The target is a DUF2378 family protein from Archangium. Its binding site is mostly helical, with small contributions from a strand and a loop.

Target sequence: MPPPREPLVYDVTVEAMFSRALKGRLSPRLKTRVKEAGIDLDAKLKPSYPREVWLRTMRLVVADLYQGVPEERAWFELGERMVDSFSETLMGPAIVGILKLLGPKRALGRMSQTFQHANNYMQSKLEELGPGRFMLWVNEVGISPHFIAGTVSATLRISGATNPRVELSEFDGHQCTYAIFF

The binder is a nanobody, numbered sequentially along its chain rather than by an antibody scheme.

Starting sequence: QVQLQESGGGLVQAGGSLRLSCAASGRTFSILAMGWFRQAPGKEREFVAAILWINGSTYDADSVKGRFAISRDNAKNTVYLQMNSLKPEDTAVYYCAASEDVLYLGSERIYDYWGQGTQVTVSS

The predicted pose of the binder on its target:
Amino acid sequence: MPPPREPLVYDVTVEAMFSRALKGRLSPRLKTRVKEAGIDLDAKLKPSYPREVWLRTMRLVVADLYQGVPEERAWFELGERMVDSFSETLMGPAIVGILKLLGPKRALGRMSQTFQHANNYMQSKLEELGPGRFMLWVNEVGISPHFIAGTVSATLRISGATNPRVELSEFDGHQCTYAIFF
Amino acid sequence: QVQLQESGGGLVQAGGSLRLSCAASGRTFSILAMGWFRQAPGKEREFVAAILWINGSTYDADSVKGRFAISRDNAKNTVYLQMNSLKPEDTAVYYCAASEDVLYLGSERIYDYWGQGTQVTVSS
Repeated sequence: MPPPREPLVYDVTVEAMFSRALKGRLSPRLKTRVKEAGIDLDAKLKPSYPREVWLRTMRLVVADLYQGVPEERAWFELGERMVDSFSETLMGPAIVGILKLLGPKRALGRMSQTFQHANNYMQSKLEELGPGRFMLWVNEVGISPHFIAGTVSATLRISGATNPRVELSEFDGHQCTYAIFF
Repeated sequence: QVQLQESGGGLVQAGGSLRLSCAASGRTFSILAMGWFRQAPGKEREFVAAILWINGSTYDADSVKGRFAISRDNAKNTVYLQMNSLKPEDTAVYYCAASEDVLYLGSERIYDYWGQGTQVTVSS
């Protein structure tokens, strides 16, 4: 089997998290710890960062901002926050309008492309099992299966699903299969 | 699968105007956003403006706000960049780009289709 290439997380993902999702929530102390872990938020971002650097910074974020929250819930809420924060930008209402016109099925069907724009290691496959019933396989969740579940749940809600459910069906420490209902 | 062809570049004096066009062909029904980027000699390519295809909403870089305007003609699958009050620092190769995504409109990474570029030169 060929060796995997170095896993990288792209600048758009780092910016989305730290400049948008966590806007106003980054204490000087947290920014310093994130810089020590490998991402200088006060400088122009590099085009990409090693996945291990990304994972270290995300654990610092959860430890700082979600004290006392069960870990699975913290990752889920952070994933939701990353998506929901789009509506808080100047262009957010126009973007949300597009997602609602697409609807949750088409928005979900585009998530593989969105993952590929975020990093170089995630792949996913979506299978429709029936109206409003899907299975989403992800080869490598990168940080937490619950973080990804949060991003999927928020995407469905923003695109018009009223009560989306995203449940972990199988998880082996890297790959995760989600059962999705809406 | 999507081909983009820019036109309208050229030489113009400072203070002048120029209008760039970008015609899209191929599997264009999947395109959700189109935009313009530019690259000056020795510099990184930078975002100029984007337009959301379905609803016509626009997003401009701060450096060109109030001077440049992106627009579209859905019947012709064409976007335009109207450039007014041109300055020598606007000199660059201008690239049209298209995306099947609506997130991160200011980042070139989400644009999967690119034109070959058209030169705009602004003289003093």

Nothing here is measured in a lab: every structure and outcome is a computed prediction. Each design mutates the working design, the best binder so far, and is compared with it.

## Design 1

Problem: True or false: I110S in CDR3 is predicted to boost affinity.

Solution: False; predicted affinity falls sharply. Binder I110 packs against target H117, but with serine no reliable pose emerges. A small polar side chain probably cannot replace that hydrophobic support. I110 stays.

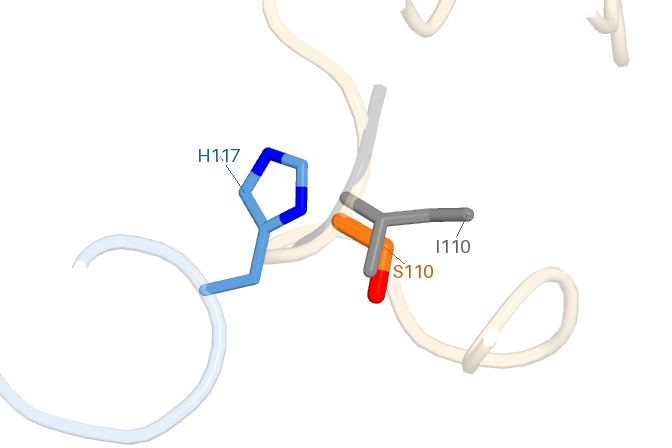
I110S beside target H117, with the old side chain gray, the new one orange and target residues blue. These views use one predicted model apiece and draw its polar contacts as dashes; a bond that most other predictions lack is treated as absent in the text.

## Design 2

Problem: What is the expected binding outcome of R109T in CDR3?

Solution: Probably much diminished binding. Binder R109 lies against target Y10, and the threonine variant cannot be placed confidently. Threonine lacks arginine's reach and charge, either of which may matter. R109 stays.

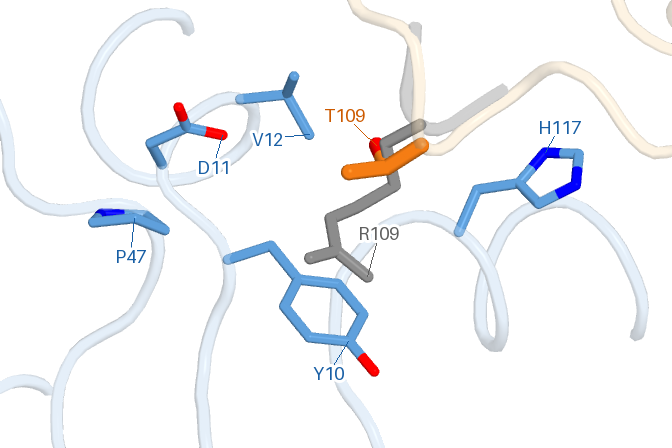
R109T with target Y10, D11 and P47.

## Design 3

Problem: Is complex formation predicted to be favoured or disfavoured by S107I in CDR3?

Solution: Strongly disfavoured. Binder S107 only grazes target V12, yet isoleucine leaves the pose uncertain. Extra bulk may crowd the interface or distort the loop. S107 stays.

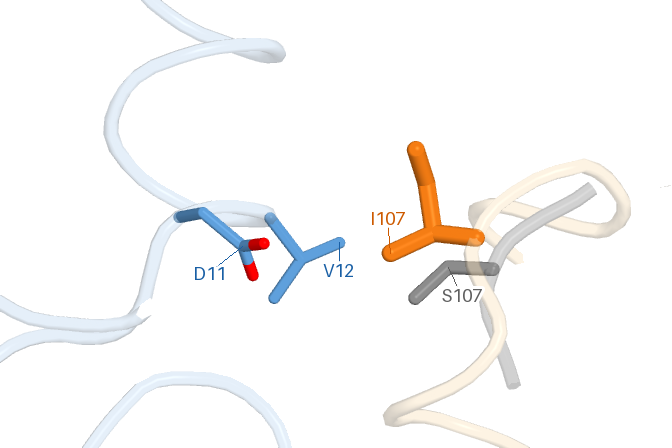
S107I with target D11 and V12.

## Design 4

Problem: Will L32Y in CDR1 and L52I in CDR2 let the modelled binder engage more strongly?

Solution: No, less strongly. Y32 keeps leucine's contacts with target L102 and R110 and adds a hydrogen bond to R106. I52 retains target I98 but trades A94 and I95 for M91. Binder N55 loses its hold on target A94 and I98, and binder V102 leaves target I95. These losses may outweigh the new bond, though neither mutation can be singled out. Both are dropped.

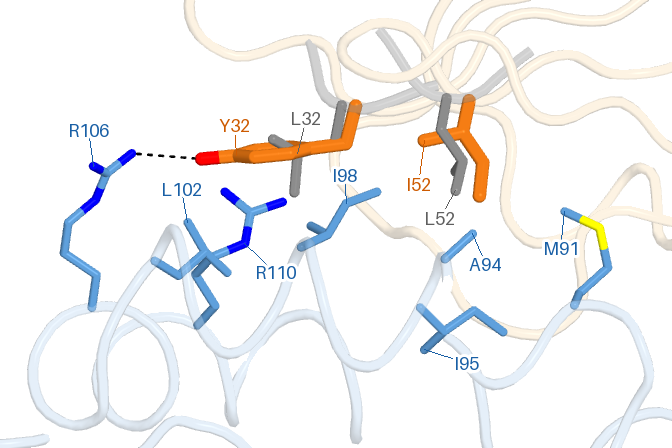
L52I and L32Y with target M91, A94, I95, I98, L102, R106 and R110.

## Design 5

Problem: Would I54L in CDR2 strengthen the predicted grip?

Solution: Yes, it strengthens predicted binding. Both side chains rest on target I98, so the contacts do not explain the gain. Leucine branches farther from the backbone and may fit this hydrophobic surface more comfortably. I54L joins the working design.

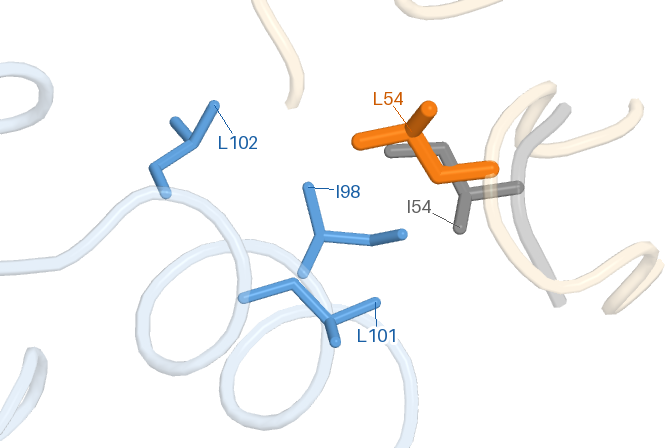
I54L with target I98, L101 and L102.

## Design 6

Problem: True or false: D101E in CDR3 is predicted to raise affinity.

Solution: False; predicted affinity stays about level. Binder D101 forms a salt bridge with target R110 and a hydrogen bond with H117. Glutamate gives up both, but still packs on H117 and hydrogen-bonds to target T114, apparently a fair exchange. D101 stays.

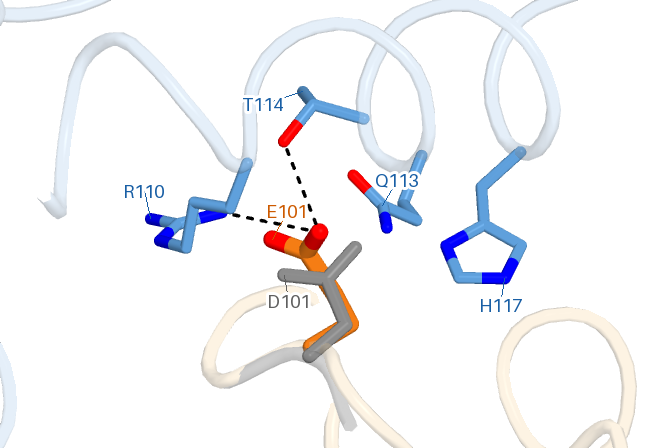
D101E with target R110, T114 and H117.

## Design 7

Problem: What binding outcome is expected from L32Y with S107T?

Solution: Probably much diminished binding. Y32 adds target R110 to leucine's contact with L102, and T107 presses on target V12, which serine only brushes. Binder V102 loses target I95. Crowding at 107 would fit design 3, but Y32 may contribute. Neither is kept.

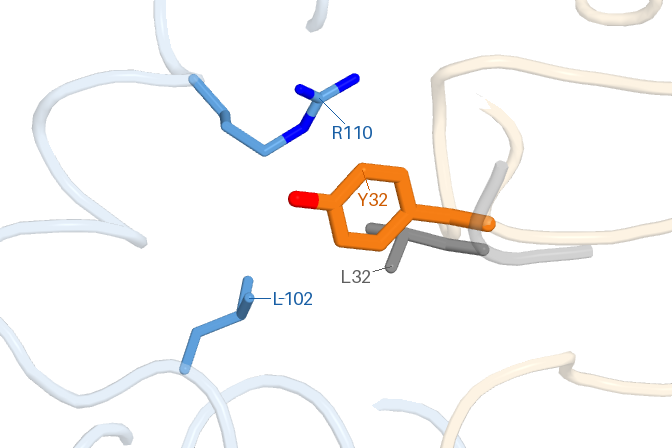
L32Y with target L102 and R110.

## Design 8

Problem: Do predictions favour or disfavour complex formation with L105F and R109Y in CDR3?

Solution: It is disfavoured. F105 covers target M91 and I95 as leucine does. In the working design, R109 packs on target Y10, forms a salt bridge with D11 and hydrogen-bonds to the P47 backbone; Y109 makes only glancing contacts. Binder L54 gains target L101 and binder D101 bonds to target T114, but the pair is dropped. Losing arginine's interactions is a plausible cause, though not an isolated one.

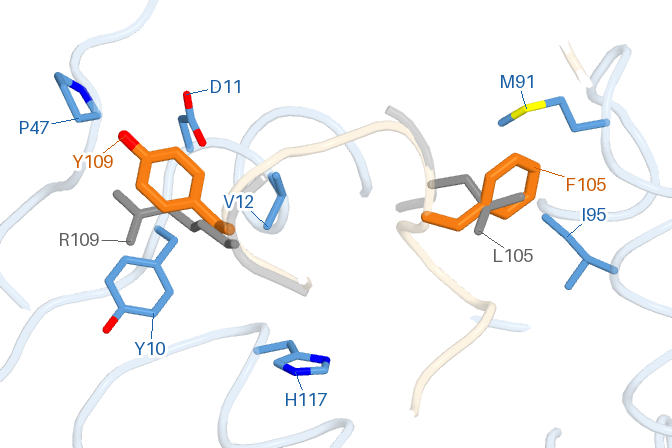
R109Y and L105F with target Y10, D11, P47, M91 and I95.

## Design 9

Problem: Will S107H and R109W let the binder engage more strongly in the model?

Solution: No, far less strongly, and no dependable pose remains. Histidine adds bulk near target V12, while tryptophan cannot reproduce the salt bridge to target D11. Either could be responsible, and both are discarded.

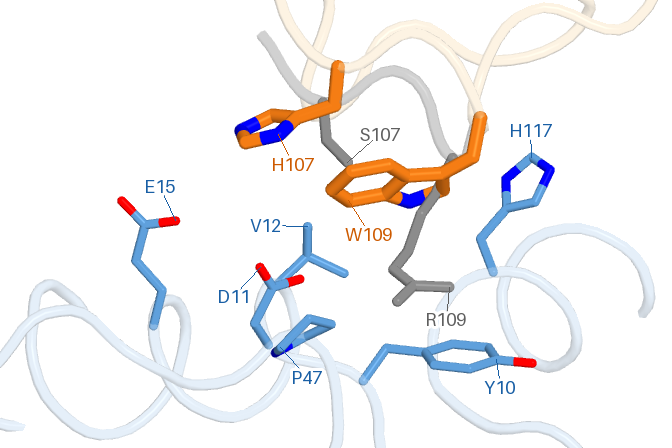
R109W and S107H with target Y10, D11, V12 and P47.

## Design 10

Problem: Would L32Y with D101S tighten the computed grip?

Solution: No, it weakens the predicted grip greatly. Y32 again touches target L102 and R110, and binder E100 gains packing on target Q113. S101, however, scarcely reaches target R110 and H117, both of which aspartate binds. Together with design 6, this suggests that 101 suits an acid, although Y32 confounds the comparison. Neither is kept.

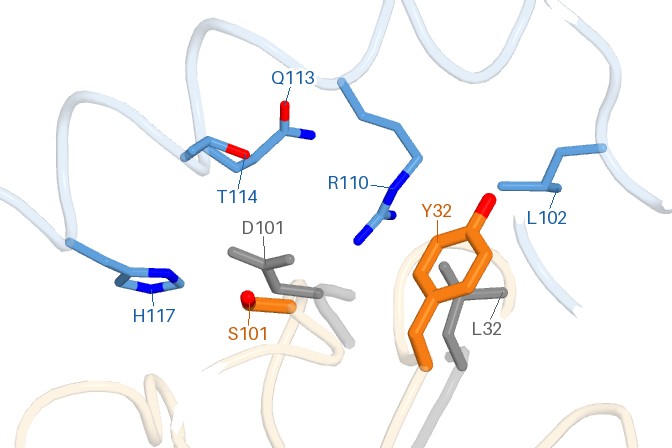
L32Y and D101S with target L102, R110 and H117.

## Design 11

Problem: True or false: L32W with L105A would boost predicted affinity.

Solution: False; predicted affinity plunges, and the binder's placement becomes uncertain. Tryptophan may be too large where leucine meets target L102, or alanine too small to cover target M91 and I95. Both leucines stay.

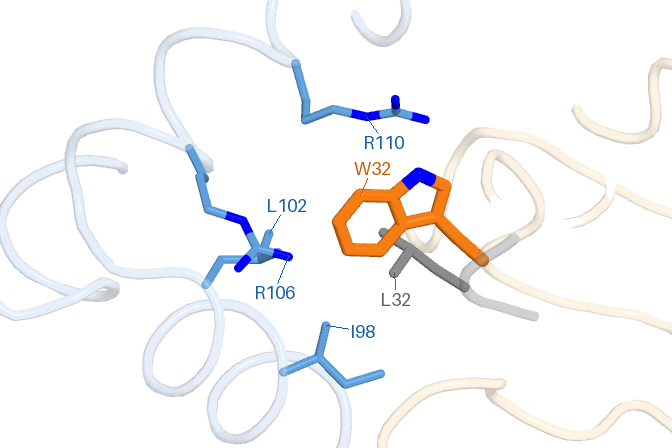
L32W with target I98, L102, R106 and R110.

## Design 12

Problem: What is the expected outcome of Y59F in CDR2 with D112A in CDR3?

Solution: Probably unchanged binding. F59 rests on target M91 just as tyrosine does, and A112 gives up only a faint contact with target H117. The hydroxyl and the acid both seem dispensable here, unless their effects cancel. The working design is unchanged.

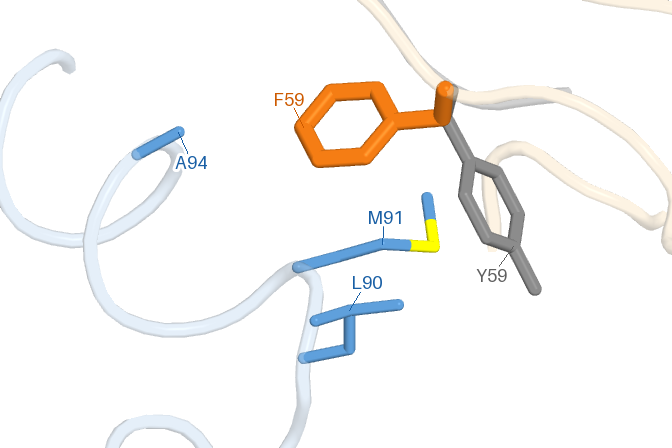
Y59F with target L90, M91 and A94.

## Design 13

Problem: Is the predicted complex favoured or disfavoured by L103F and L105R in CDR3?

Solution: Strongly disfavoured, with no trustworthy pose. The original leucines meet target F86 (from 103) and M91 and I95 (from 105). Placing arginine's charge on that greasy surface is probably costly, though phenylalanine's share is unknown. Both are dropped.

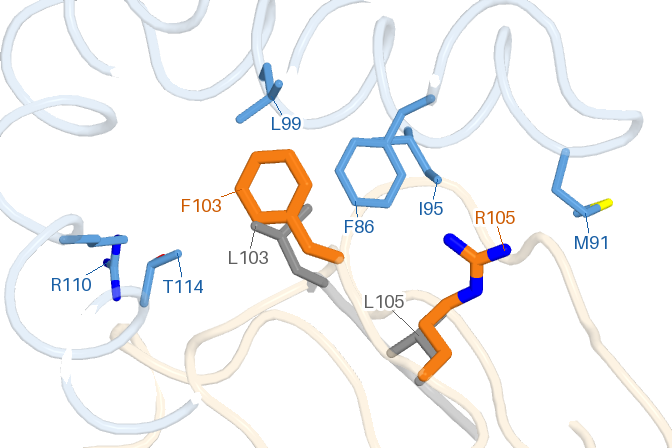
L103F and L105R with target F86, M91 and I95.

## Design 14

Problem: Will D101V with D112A give stronger predicted engagement?

Solution: No, weaker. V101 packs on target Q113 and H117 but loses aspartate's salt bridge and hydrogen bond, while A112 has no lasting contact. Binder R109 loses its bond to target P47, and its backbone gains one to H117. Since D112A appears tolerated in design 12, valine is the likelier cause. Neither is kept.

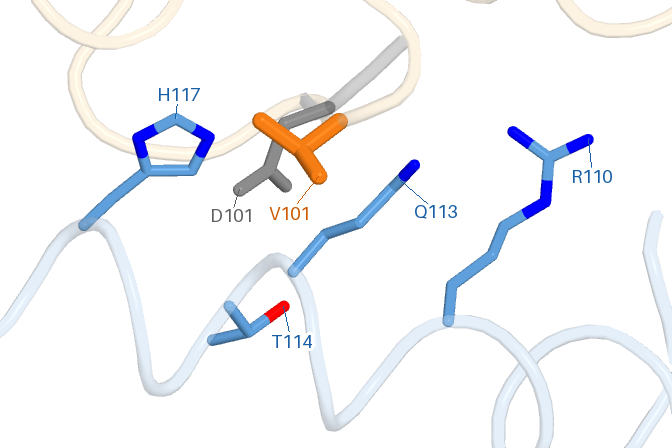
D101V with target R110, Q113, T114 and H117.

## Design 15

Problem: Would L52Y with L103Y strengthen the modelled grip?

Solution: Yes, it strengthens predicted binding. Y52 keeps target A94 and I98 and exchanges I95 for M91. Y103 keeps target F86 and adds I95 and T114. Binder L54 gains target L101, and binder D101 bonds to target T114. Binder N55 and R109 lose their bonds to the target backbone, and binder V102 leaves I95. The rings may fill the surface better, but credit belongs to the pair, and both join the working design.

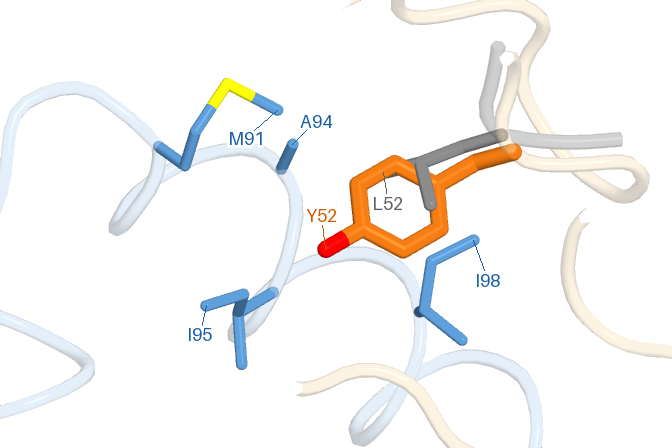
L52Y with target M91, A94, I95 and I98.

## Design 16

Problem: True or false: L32Y with I110A is expected to boost affinity.

Solution: False; predicted affinity goes down. Y32 matches leucine's contacts with target L102 and R110, but A110 hardly reaches target H117. Binder D101 also loses H117, while gaining a bond to the target T114 backbone, and binder Y104 loses target A16. As in design 1, shrinking 110 may undermine packing around H117, though Y32 could share the blame. Both are dropped.

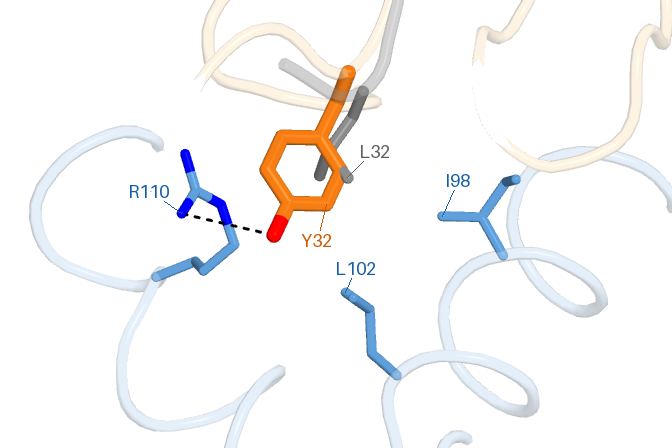
L32Y with target I98, L102 and R110.

## Design 17

Problem: What binding outcome is expected from Y59L in CDR2 with Y104F in CDR3?

Solution: Probably improved binding. L59 still meets target M91, and F104 still meets target V12, A16 and F86. Binder E100 gains a hydrogen bond to target Q113. Shedding hydroxyls may suit these nonpolar patches, but the contacts say little about which mutation helps. Both join the working design.

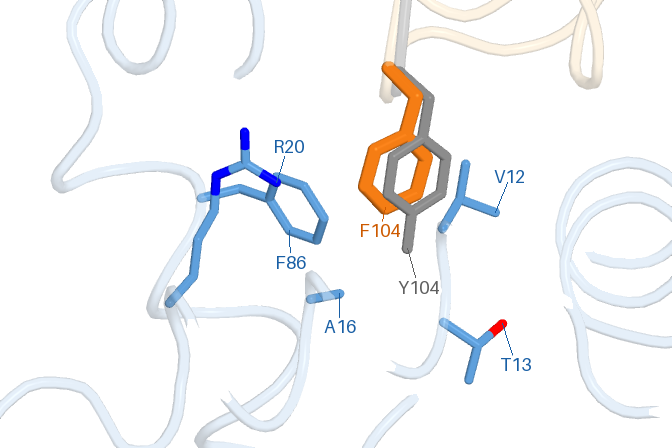
Y104F with target V12, A16 and F86.

## Design 18

Problem: Is complex formation predicted to be favoured or disfavoured by E100D in CDR3?

Solution: Neither; it is essentially unaffected. The shorter aspartate still packs on target Q113 but loses glutamate's hydrogen bond to it and the salt bridge to target R110. Those bonds apparently add little. E100 stays.

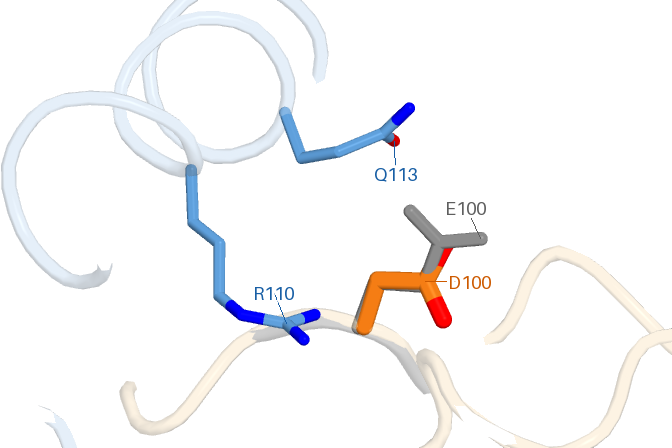
E100D with target R110 and Q113.

## What the target wants

The best binder is design 17, carrying L52Y, I54L, Y59L, L103Y and Y104F. It has a confidently modelled interface and is predicted to bind far better than the starting nanobody.

Final sequence: QVQLQESGGGLVQAGGSLRLSCAASGRTFSILAMGWFRQAPGKEREFVAAIYWLNGSTLDADSVKGRFAISRDNAKNTVYLQMNSLKPEDTAVYYCAASEDVYFLGSERIYDYWGQGTQVTVSS

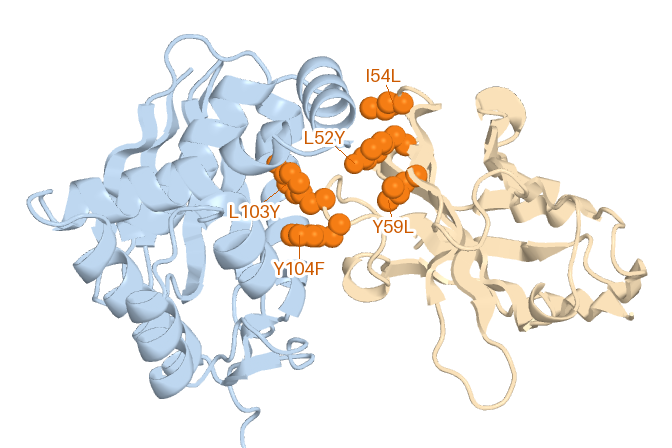
The final complex, with the target pale blue, the binder pale orange and side chains that differ from the start as orange spheres.

The predictions favour hydrophobic coverage of the target's M91 to L102 stretch, supplied by binder Y52, L54, L59 and L105. They also favour aromatic rings at binder 103 and 104 against target F86. Of these mutations, only I54L is tested alone.

Around that core, they favour arginine at binder 109 facing target Y10 and D11, an acid at binder 101 near target T114 and H117, and isoleucine at binder 110 against H117. Binder 100 accepts either acid, and 112 seems tolerant of alanine.

They argue against enlarging binder S107, shrinking I110 or replacing R109. On evidence from paired mutations only, they also discourage aromatics at binder 32, neutral residues at 101, and a tiny or charged side chain at 105.